A tryptophan distinguished this site on odorant-binding protein 16 from Mirini plant bugs: together with a tyrosine and two lysines, it surrounded an aspartate from the starting minibinder. All structures here were computed, and each outcome reflects a predicted interface rather than a measured affinity.

Target: MKRLVFVLFTLCSLQWVSGITDELKQKAQAARLTCKQQVGLSDKEFNDWVKGIALPTTDGGTCCEVCACWMRELGYLTGGRVNLENMKAVNAQKWNNLAYVELGNKIDALCSDRVLQTGRKECEIAVDFRKCKTELIQQFGGPPKPGST

Starting binder: SEEEAAARREIADDIRDFARANGIDPEKAERAIERLFRFADEQGLTVEEVIQEAEDRFDGPALLAILQLLAAK

Modelled complex:
């Protein structure tokens, strides 16, 4: 009885961590290695960028090249434009909860609409897209909790 | 370990600084820090491994994701 309740509580706590598919984890890990190497970031510069602490000095004090690389490797940029269909497929791999998937899709669609893309370099698009997503995530307060709707 | 303890201190300071810079309630920042460390302990993960999971999901600042997910509870 107590052991079964503990196991169920642990499984509920793991849903934040375990809802992502293994396929996406592997793709993200490969993309991190590729983009660190391609831009020439040190481990510290890359990890600080991942945490959101600092923009890499090696990338000119922006995330222009590393953000563009990340979006290309995950399929978010194709043909020099944001690819919402690919982003939706990735969002479906991030969460077991449909409300979280749909919130991610909404944010991506809003940012795709707000960011100027025509006549721009991929790295400029990527910087603006990341800035837009950061702002909207703060505005919406993150994914809704189960049962809140 | 002494290395993990130092990493946790550094991450805690980063979360506090991020929250302050973005107008996020310091009480929410402290709750997220406590929950982050408890979660890492329960899972047998380093704090950096937990942050990598947040980055994989949000495609953006991992500290914002941690603040949103852990402190909202």
């Amino acid at each position: 009885m107590k052991r079964l309740v503990f196991v169920l509580f642990t499984l509920c706590s793991l849903q934040w961590v375990s809802g992502i598919t293994d396929e996406l984890k592997q793709k993200a890990q490969a993309a991190r290695l590729t983009c660190k190497q391609q831009v020439g970031l040190s481990d510290k510069e890359f990890n600080d960028w991942v945490k959101g602490i600092a923009l890499p000095t090696t990338d000119g004090g922006t995330c222009c090249e590393v953000c563009a690389c990340w979006m290309r490797e995950l399929g978010y940029l194709t043909g020099g434009r944001v690819n919402l269909e690919n982003m939706k497929a990735v969002n479906a791999q991030k969460w077991n909860n449909l409300a979280y998937v749909e919130l991610g899709n909404k944010i991506d669609a809003l940012c795709s609409d707000r960011v100027l893309q025509t006549g721009r370099k991929e790295c400029e698009i990527a910087v603006d897209f990341r800035k837009c997503k950061t702002e909207l995530i703060q505005q919406f307060g993150g994914p809704p909790k189960p049962g809140s709707t | 370990s002494e290395e993990e303890a130092a990493a946790r201190r550094e991450i805690a300071d980063d979360i506090r600084d991020f929250a302050r810079a973005n107008g996020i309630d310091p009480e929410k920042a402290e709750r997220a820090i406590e929950r982050l460390f408890r979660f890492a302990d329960e899972q047998g993960l380093t704090v950096e491994e937990v942050i990598q999971e947040a980055e994989d999901r949000f495609d953006g600042p991992a500290l914002l994701a941690i603040l949103q997910l852990l402190a909202a509870k």

The 73-residue binder docked mainly through helices 3 and 4 and their connecting loop, which carried that aspartate, Asp59. Each mutant was made from, and compared with, the best design so far, which I'll call the template.

With E55N/L63F/A65F, the binder's predicted engagement with the target was greatly enhanced. Asn55 in helix 3 kept a hydrogen bond to target Arg32 in place of a salt bridge. In helix 4, Phe63 retained leucine's contacts with target Lys51 and Ile53, while Phe65 reached target Thr134 and Ile137, where alanine had made no lasting contact. That added packing plausibly helped, though the replacements came together. This mutant became the template.

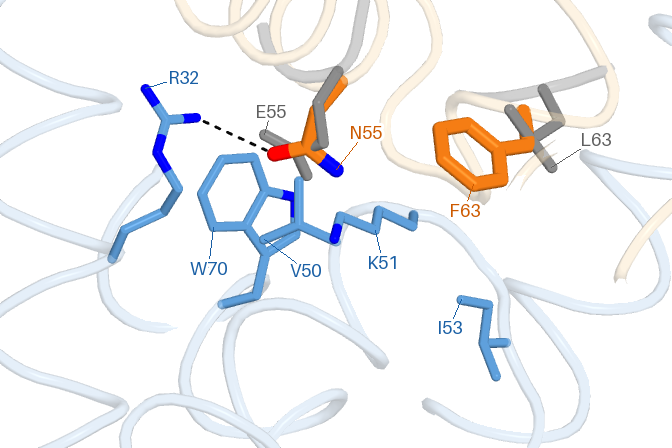
E55N and L63F near target Arg32, Val50, Lys51 and Ile53, with old side chains gray, new ones orange and target residues blue. These views use one predicted model apiece and draw its polar contacts as dashes; the text counts only contacts that most of the models share.

For modelled binding, F58E was very harmful. Phe58, at the end of helix 3, had rested against target Trp95 and Ile137. Glutamate paired with target Lys145 instead, and the binder shifted. A salt bridge was apparently poor compensation for uncovering a hydrophobic patch.

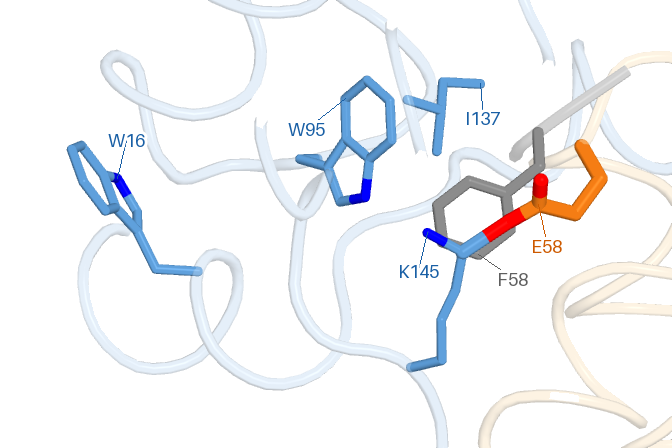
F58E with target Trp16, Trp95, Ile137 and Lys145.

G60E appeared to impair predicted binding severely. The loop glycine had only grazed target Val50 and Arg130. Glutamate gained a salt bridge to that arginine and a hydrogen bond to target Thr134, but the binder moved and its Gln52 left target Arg32. The loop may need glycine's small size or backbone freedom.

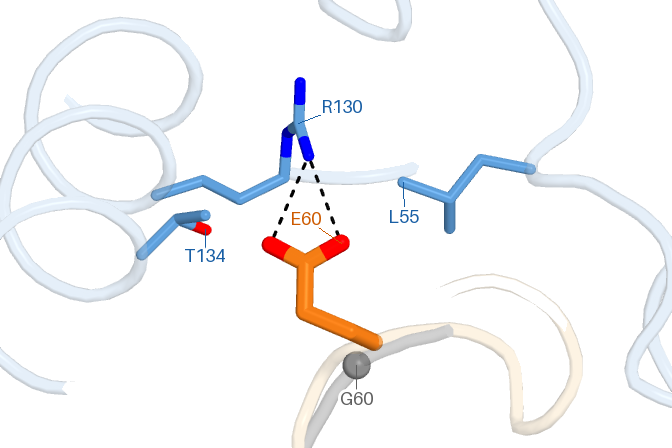
G60E with target Leu55, Arg130 and Thr134.

The computed verdict on F39Y/A62L was sharply reduced binding. Ala62, at the start of helix 4, had made backbone hydrogen bonds with target Val50 and Lys51, which leucine lost as the binder repositioned. In helix 2, residue 39 moved from target Val17 to Pro146. Leucine may have crowded the backbone pairing, but its effect was not isolated.

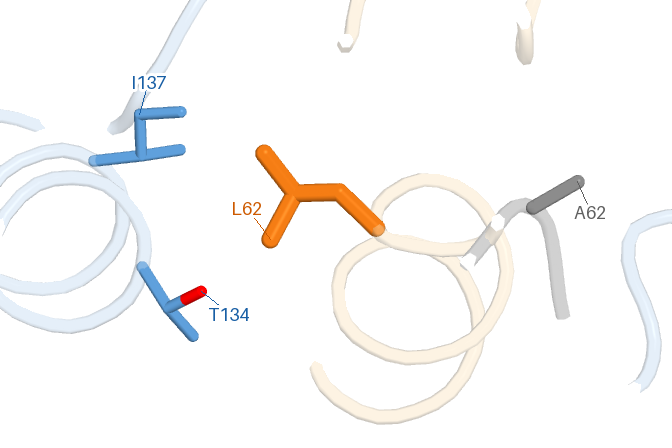
A62L near target Thr134 and Ile137, with the old binder superimposed on the new pose.

When the binder took on F63D, its expected engagement was badly impaired. Phe63 had lain against target Lys51 and Ile53 and hydrogen-bonded to the lysine's backbone. In a rearranged complex, aspartate gave up all of this for target Leu55 and a salt bridge to Arg130, suggesting that a bulky nonpolar residue helped seat helix 4.

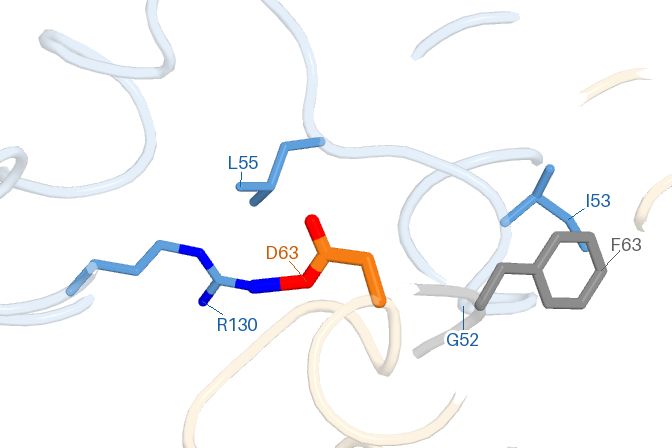
F63D near target Gly52, Ile53, Leu55 and Arg130, with the old binder superimposed on the new pose.

For binding, I51R/A62L was predicted to be very harmful. Ile51 in helix 3 had merely brushed target Val50, while Ala62 paired with the target's backbone. The mutant could not be placed reliably, so it offered no contacts to interpret. A62L was again a suspect, and again had company.

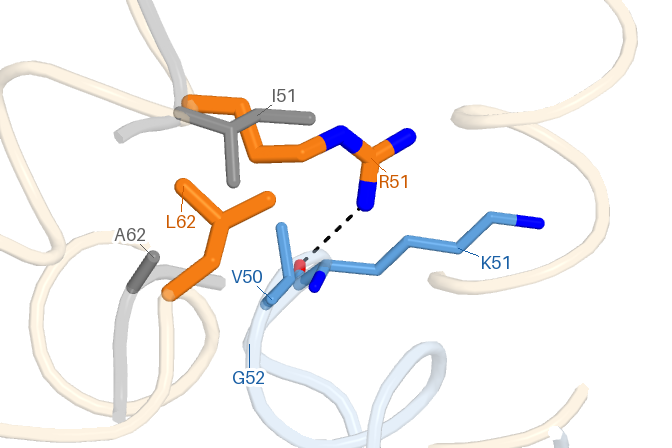
I51R and A62L with target Val50, Lys51 and Gly52.

D14E appeared to improve modelled binding. Like aspartate, glutamate in helix 1 formed a salt bridge with target Lys51 and leaned on Ile53. It also approached target Asp48, normally an unfavorable pairing of charges. Extra reach might have eased the salt bridge, but the contacts did not clearly explain the gain. D14E joined the template.

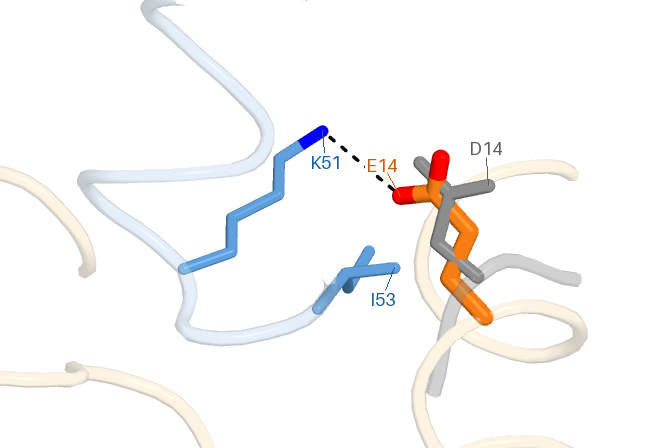
D14E with target Lys51 and Ile53.

The verdict on I51L/Q68W/L69Y was much weaker predicted binding. Leu51 gained contact with target Lys51, and Tyr69 in helix 4 added target Pro143 to the existing Trp16 contact. Trp68 still touched target Gln138 but lacked glutamine's hydrogen bonds to the backbone of Ile137 and Gln138. That loss may have outweighed the added packing, though blame could not be apportioned.

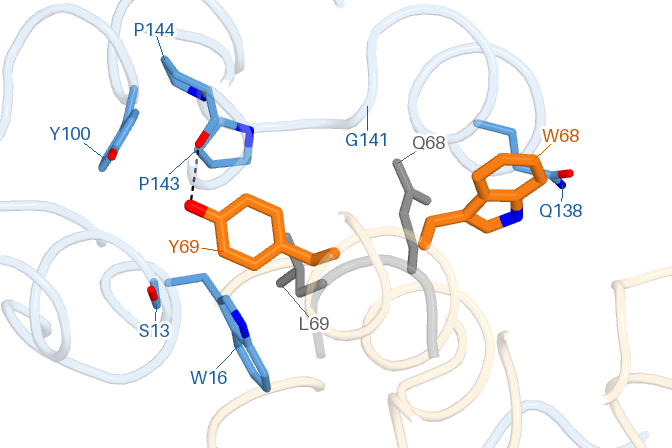
Q68W and L69Y with target Trp16, Gln138, Gly141 and Pro143.

With F63Q/L69V, computed engagement fell steeply. Gln63 touched target Ile53 and Ala54 but lost phenylalanine's hold on Lys51, and the shorter Val69 no longer reached target Trp16. The binder also shifted. Both replacements trimmed nonpolar surface from helix 4, so either could have contributed.

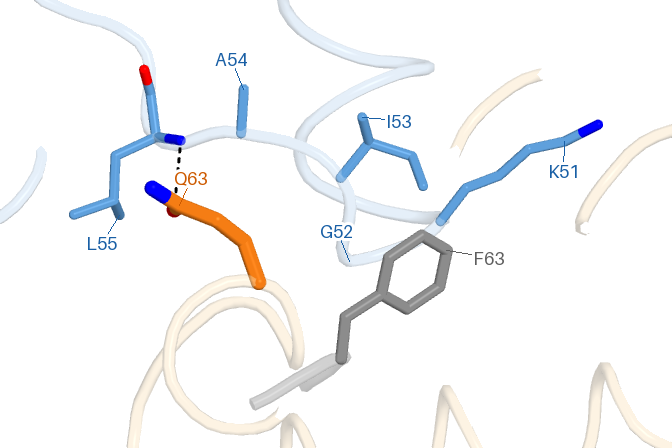
F63Q with target Lys51, Gly52, Ile53, Ala54 and Leu55.

For predicted binding, N55E/D59G/G60F was highly damaging. No dependable binding arrangement emerged. Glu55 simply restored the starting residue beside target Arg32, so the loop replacements seemed likelier causes: they put bulk at Gly60 and removed the Asp59 side chain that had engaged target Trp70, Tyr76, Lys94 and Lys133.

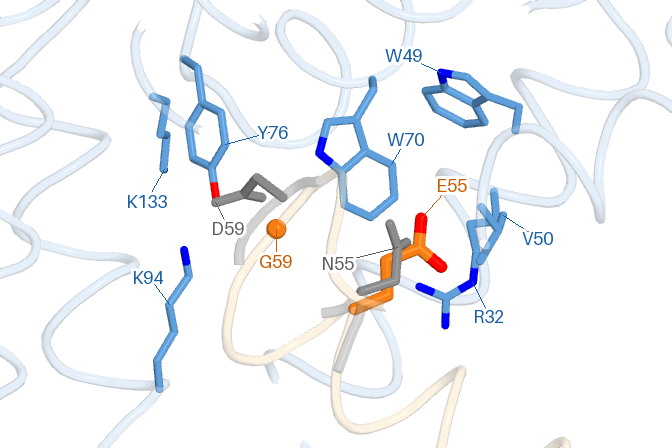
N55E and D59G overlaid on the template's pose, with target Arg32, Trp70, Tyr76, Lys94 and Lys133.

F58Y appeared to impair binding in the model. Tyrosine kept phenylalanine's contacts with target Trp95 and Ile137, but binder Phe65 and Gln68 lost packing against target Thr134 and Gln138, respectively. Perhaps the hydroxyl sat awkwardly in this nonpolar spot and disturbed its neighbors.

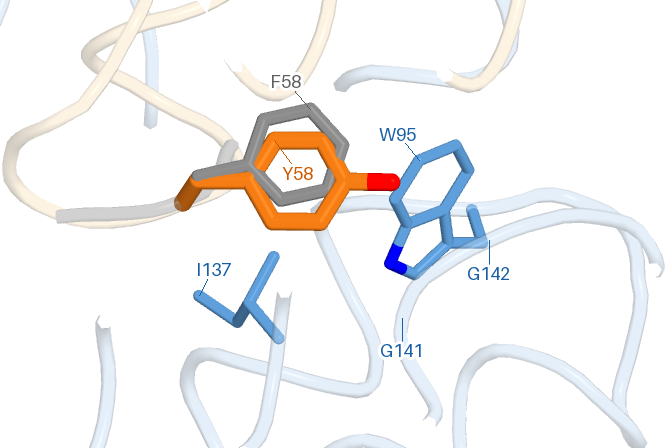
F58Y with target Trp95, Ile137, Gly141 and Gly142.

The prediction for E53L was reduced binding. Glu53 in helix 3 had formed a salt bridge with target Lys25, whereas leucine turned to target Ile20. The charge pair was presumably worth more than the new hydrophobic contact.

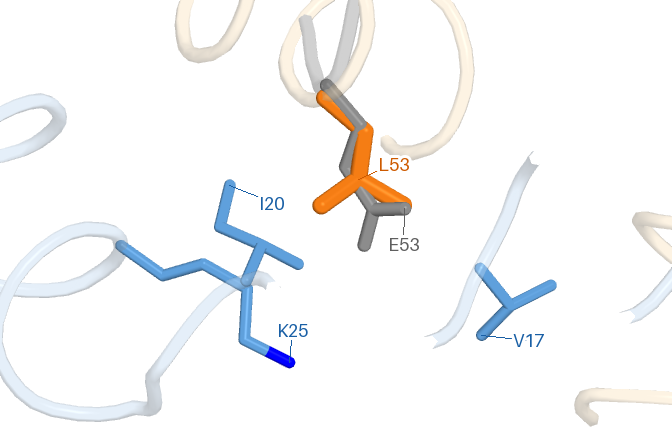
E53L with target Val17, Ile20 and Lys25.

Once the binder carried E53D/F63V, its expected engagement was greatly impaired. Asp53 kept the charge but lost the salt bridge to target Lys25, meeting Trp16 instead. Val63 only skimmed target Gly52, without phenylalanine's contacts to Lys51 and Ile53, and the docking changed. Both side chains may have been too short for their former partners.

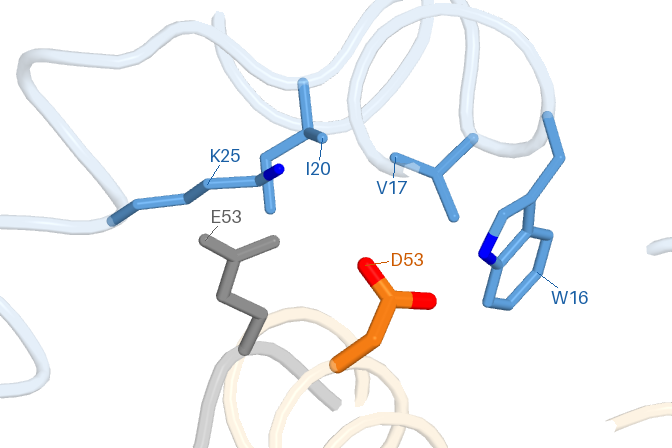
E53D with target Trp16, Val17, Ile20 and Lys25.

For computed binding, I51A/F58Y was very harmful. Residue 51 remained peripheral, while Tyr58 kept target Trp95 and exchanged Ile137 for Trp16 and Pro143. The binder shifted, and its Glu14 lost the salt bridge to target Lys51. Since F58Y alone had cost less, Ile51 may have supported the binder's own fold.

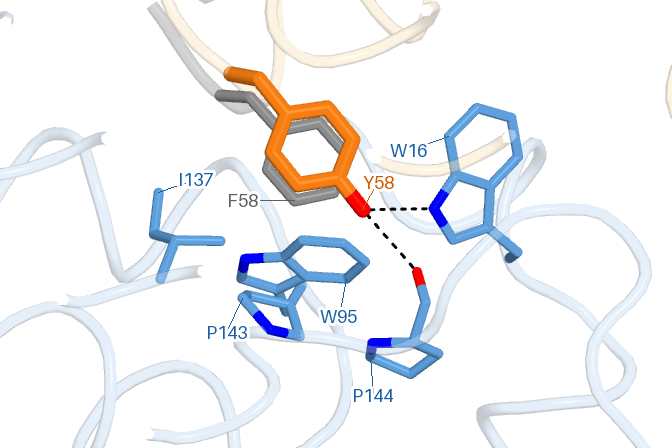
F58Y with target Trp16, Trp95, Ile137, Pro143 and Pro144.

D59N appeared to weaken predicted binding drastically. Asp59 had hydrogen-bonded to target Trp70 and Tyr76 and formed salt bridges with Lys94 and Lys133. With asparagine, the binder found no trustworthy placement. Because the amide has nearly the same shape, the missing negative charge was the likely cause.

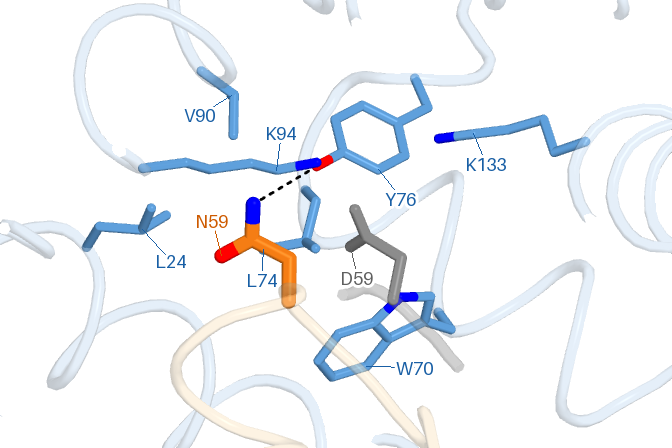
D59N with target Trp70, Tyr76, Lys94 and Lys133.

The modelled verdict on F65L was greatly reduced binding. Phenylalanine had spanned target Thr134 and Ile137, but leucine reached only the latter. The binder moved, and its Gln68 lost a hydrogen bond to the target's Ile137 backbone. This supported the idea that the ring had contributed to the first mutant's gain.

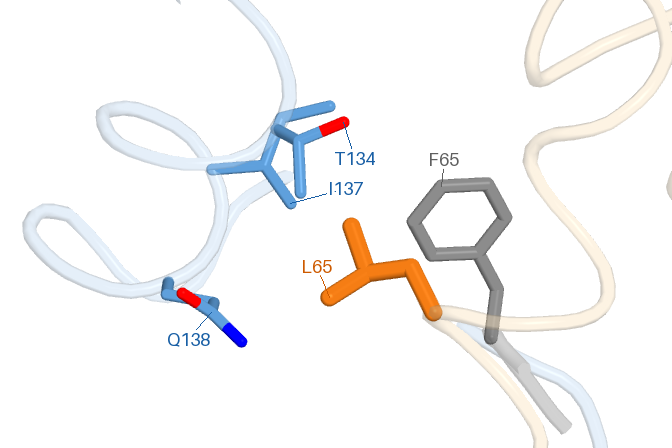
F65L near target Thr134, Ile137 and Gln138, with the old binder superimposed on the new pose.

When the binder took on D56F/A71G, its predicted engagement was enhanced. Asp56 in helix 3 had touched target Ile20 and Ala28 and paired with Arg32. Phenylalanine surrendered the salt bridge but filled a largely hydrophobic pocket of target Ile20, Leu24, Ala28, Trp70, Leu74, Val90 and Lys94, and its backbone hydrogen-bonded to that lysine. Residue 71 in helix 4 made no persistent target contact before or after. Pocket filling was the natural explanation, although neither replacement was tested alone. Both were kept.

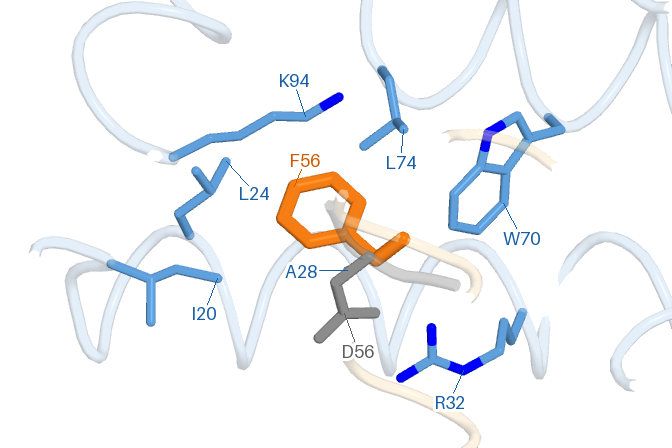
D56F with target Ile20, Leu24, Ala28, Arg32, Trp70, Leu74 and Lys94.

The best design overall thus carried D14E/E55N/D56F/L63F/A65F/A71G. Its interface was modelled with confidence, and it was predicted to bind far better than the starting binder.

Final sequence: SEEEAAARREIADEIRDFARANGIDPEKAERAIERLFRFADEQGLTVEEVIQEANFRFDGPAFLFILQLLGAK

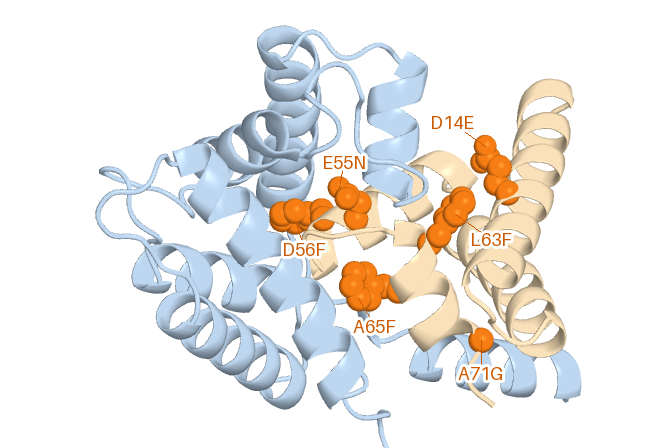
The whole final complex, with the target pale blue, the binder pale orange and side chains that differ from the start as orange spheres.

For this target, the predictions favored a charged anchor flanked by aromatic packing. The anchor was binder Asp59, between target Lys94 and Lys133, followed by a compact stretch containing Gly60 and Ala62. The best design used phenylalanine at 56 for the pocket by target Trp70, at 58 for Trp95, at 63 for Lys51 and Ile53, and at 65 for Thr134 and Ile137. Glutamates at binder positions 14 and 53 suited target Lys51 and Lys25. Binder Arg57 and Gln68 hydrogen-bonded to the target's backbone, though the first was never varied and the second never alone.

The predictions argued against neutralizing Asp59, enlarging binder positions 60 or 62, or exchanging the phenylalanines at 58, 63 and 65 for smaller or more polar residues. They also disfavored acidic residues at 58, 60 and 63, each of which gained a salt bridge but displaced the binder.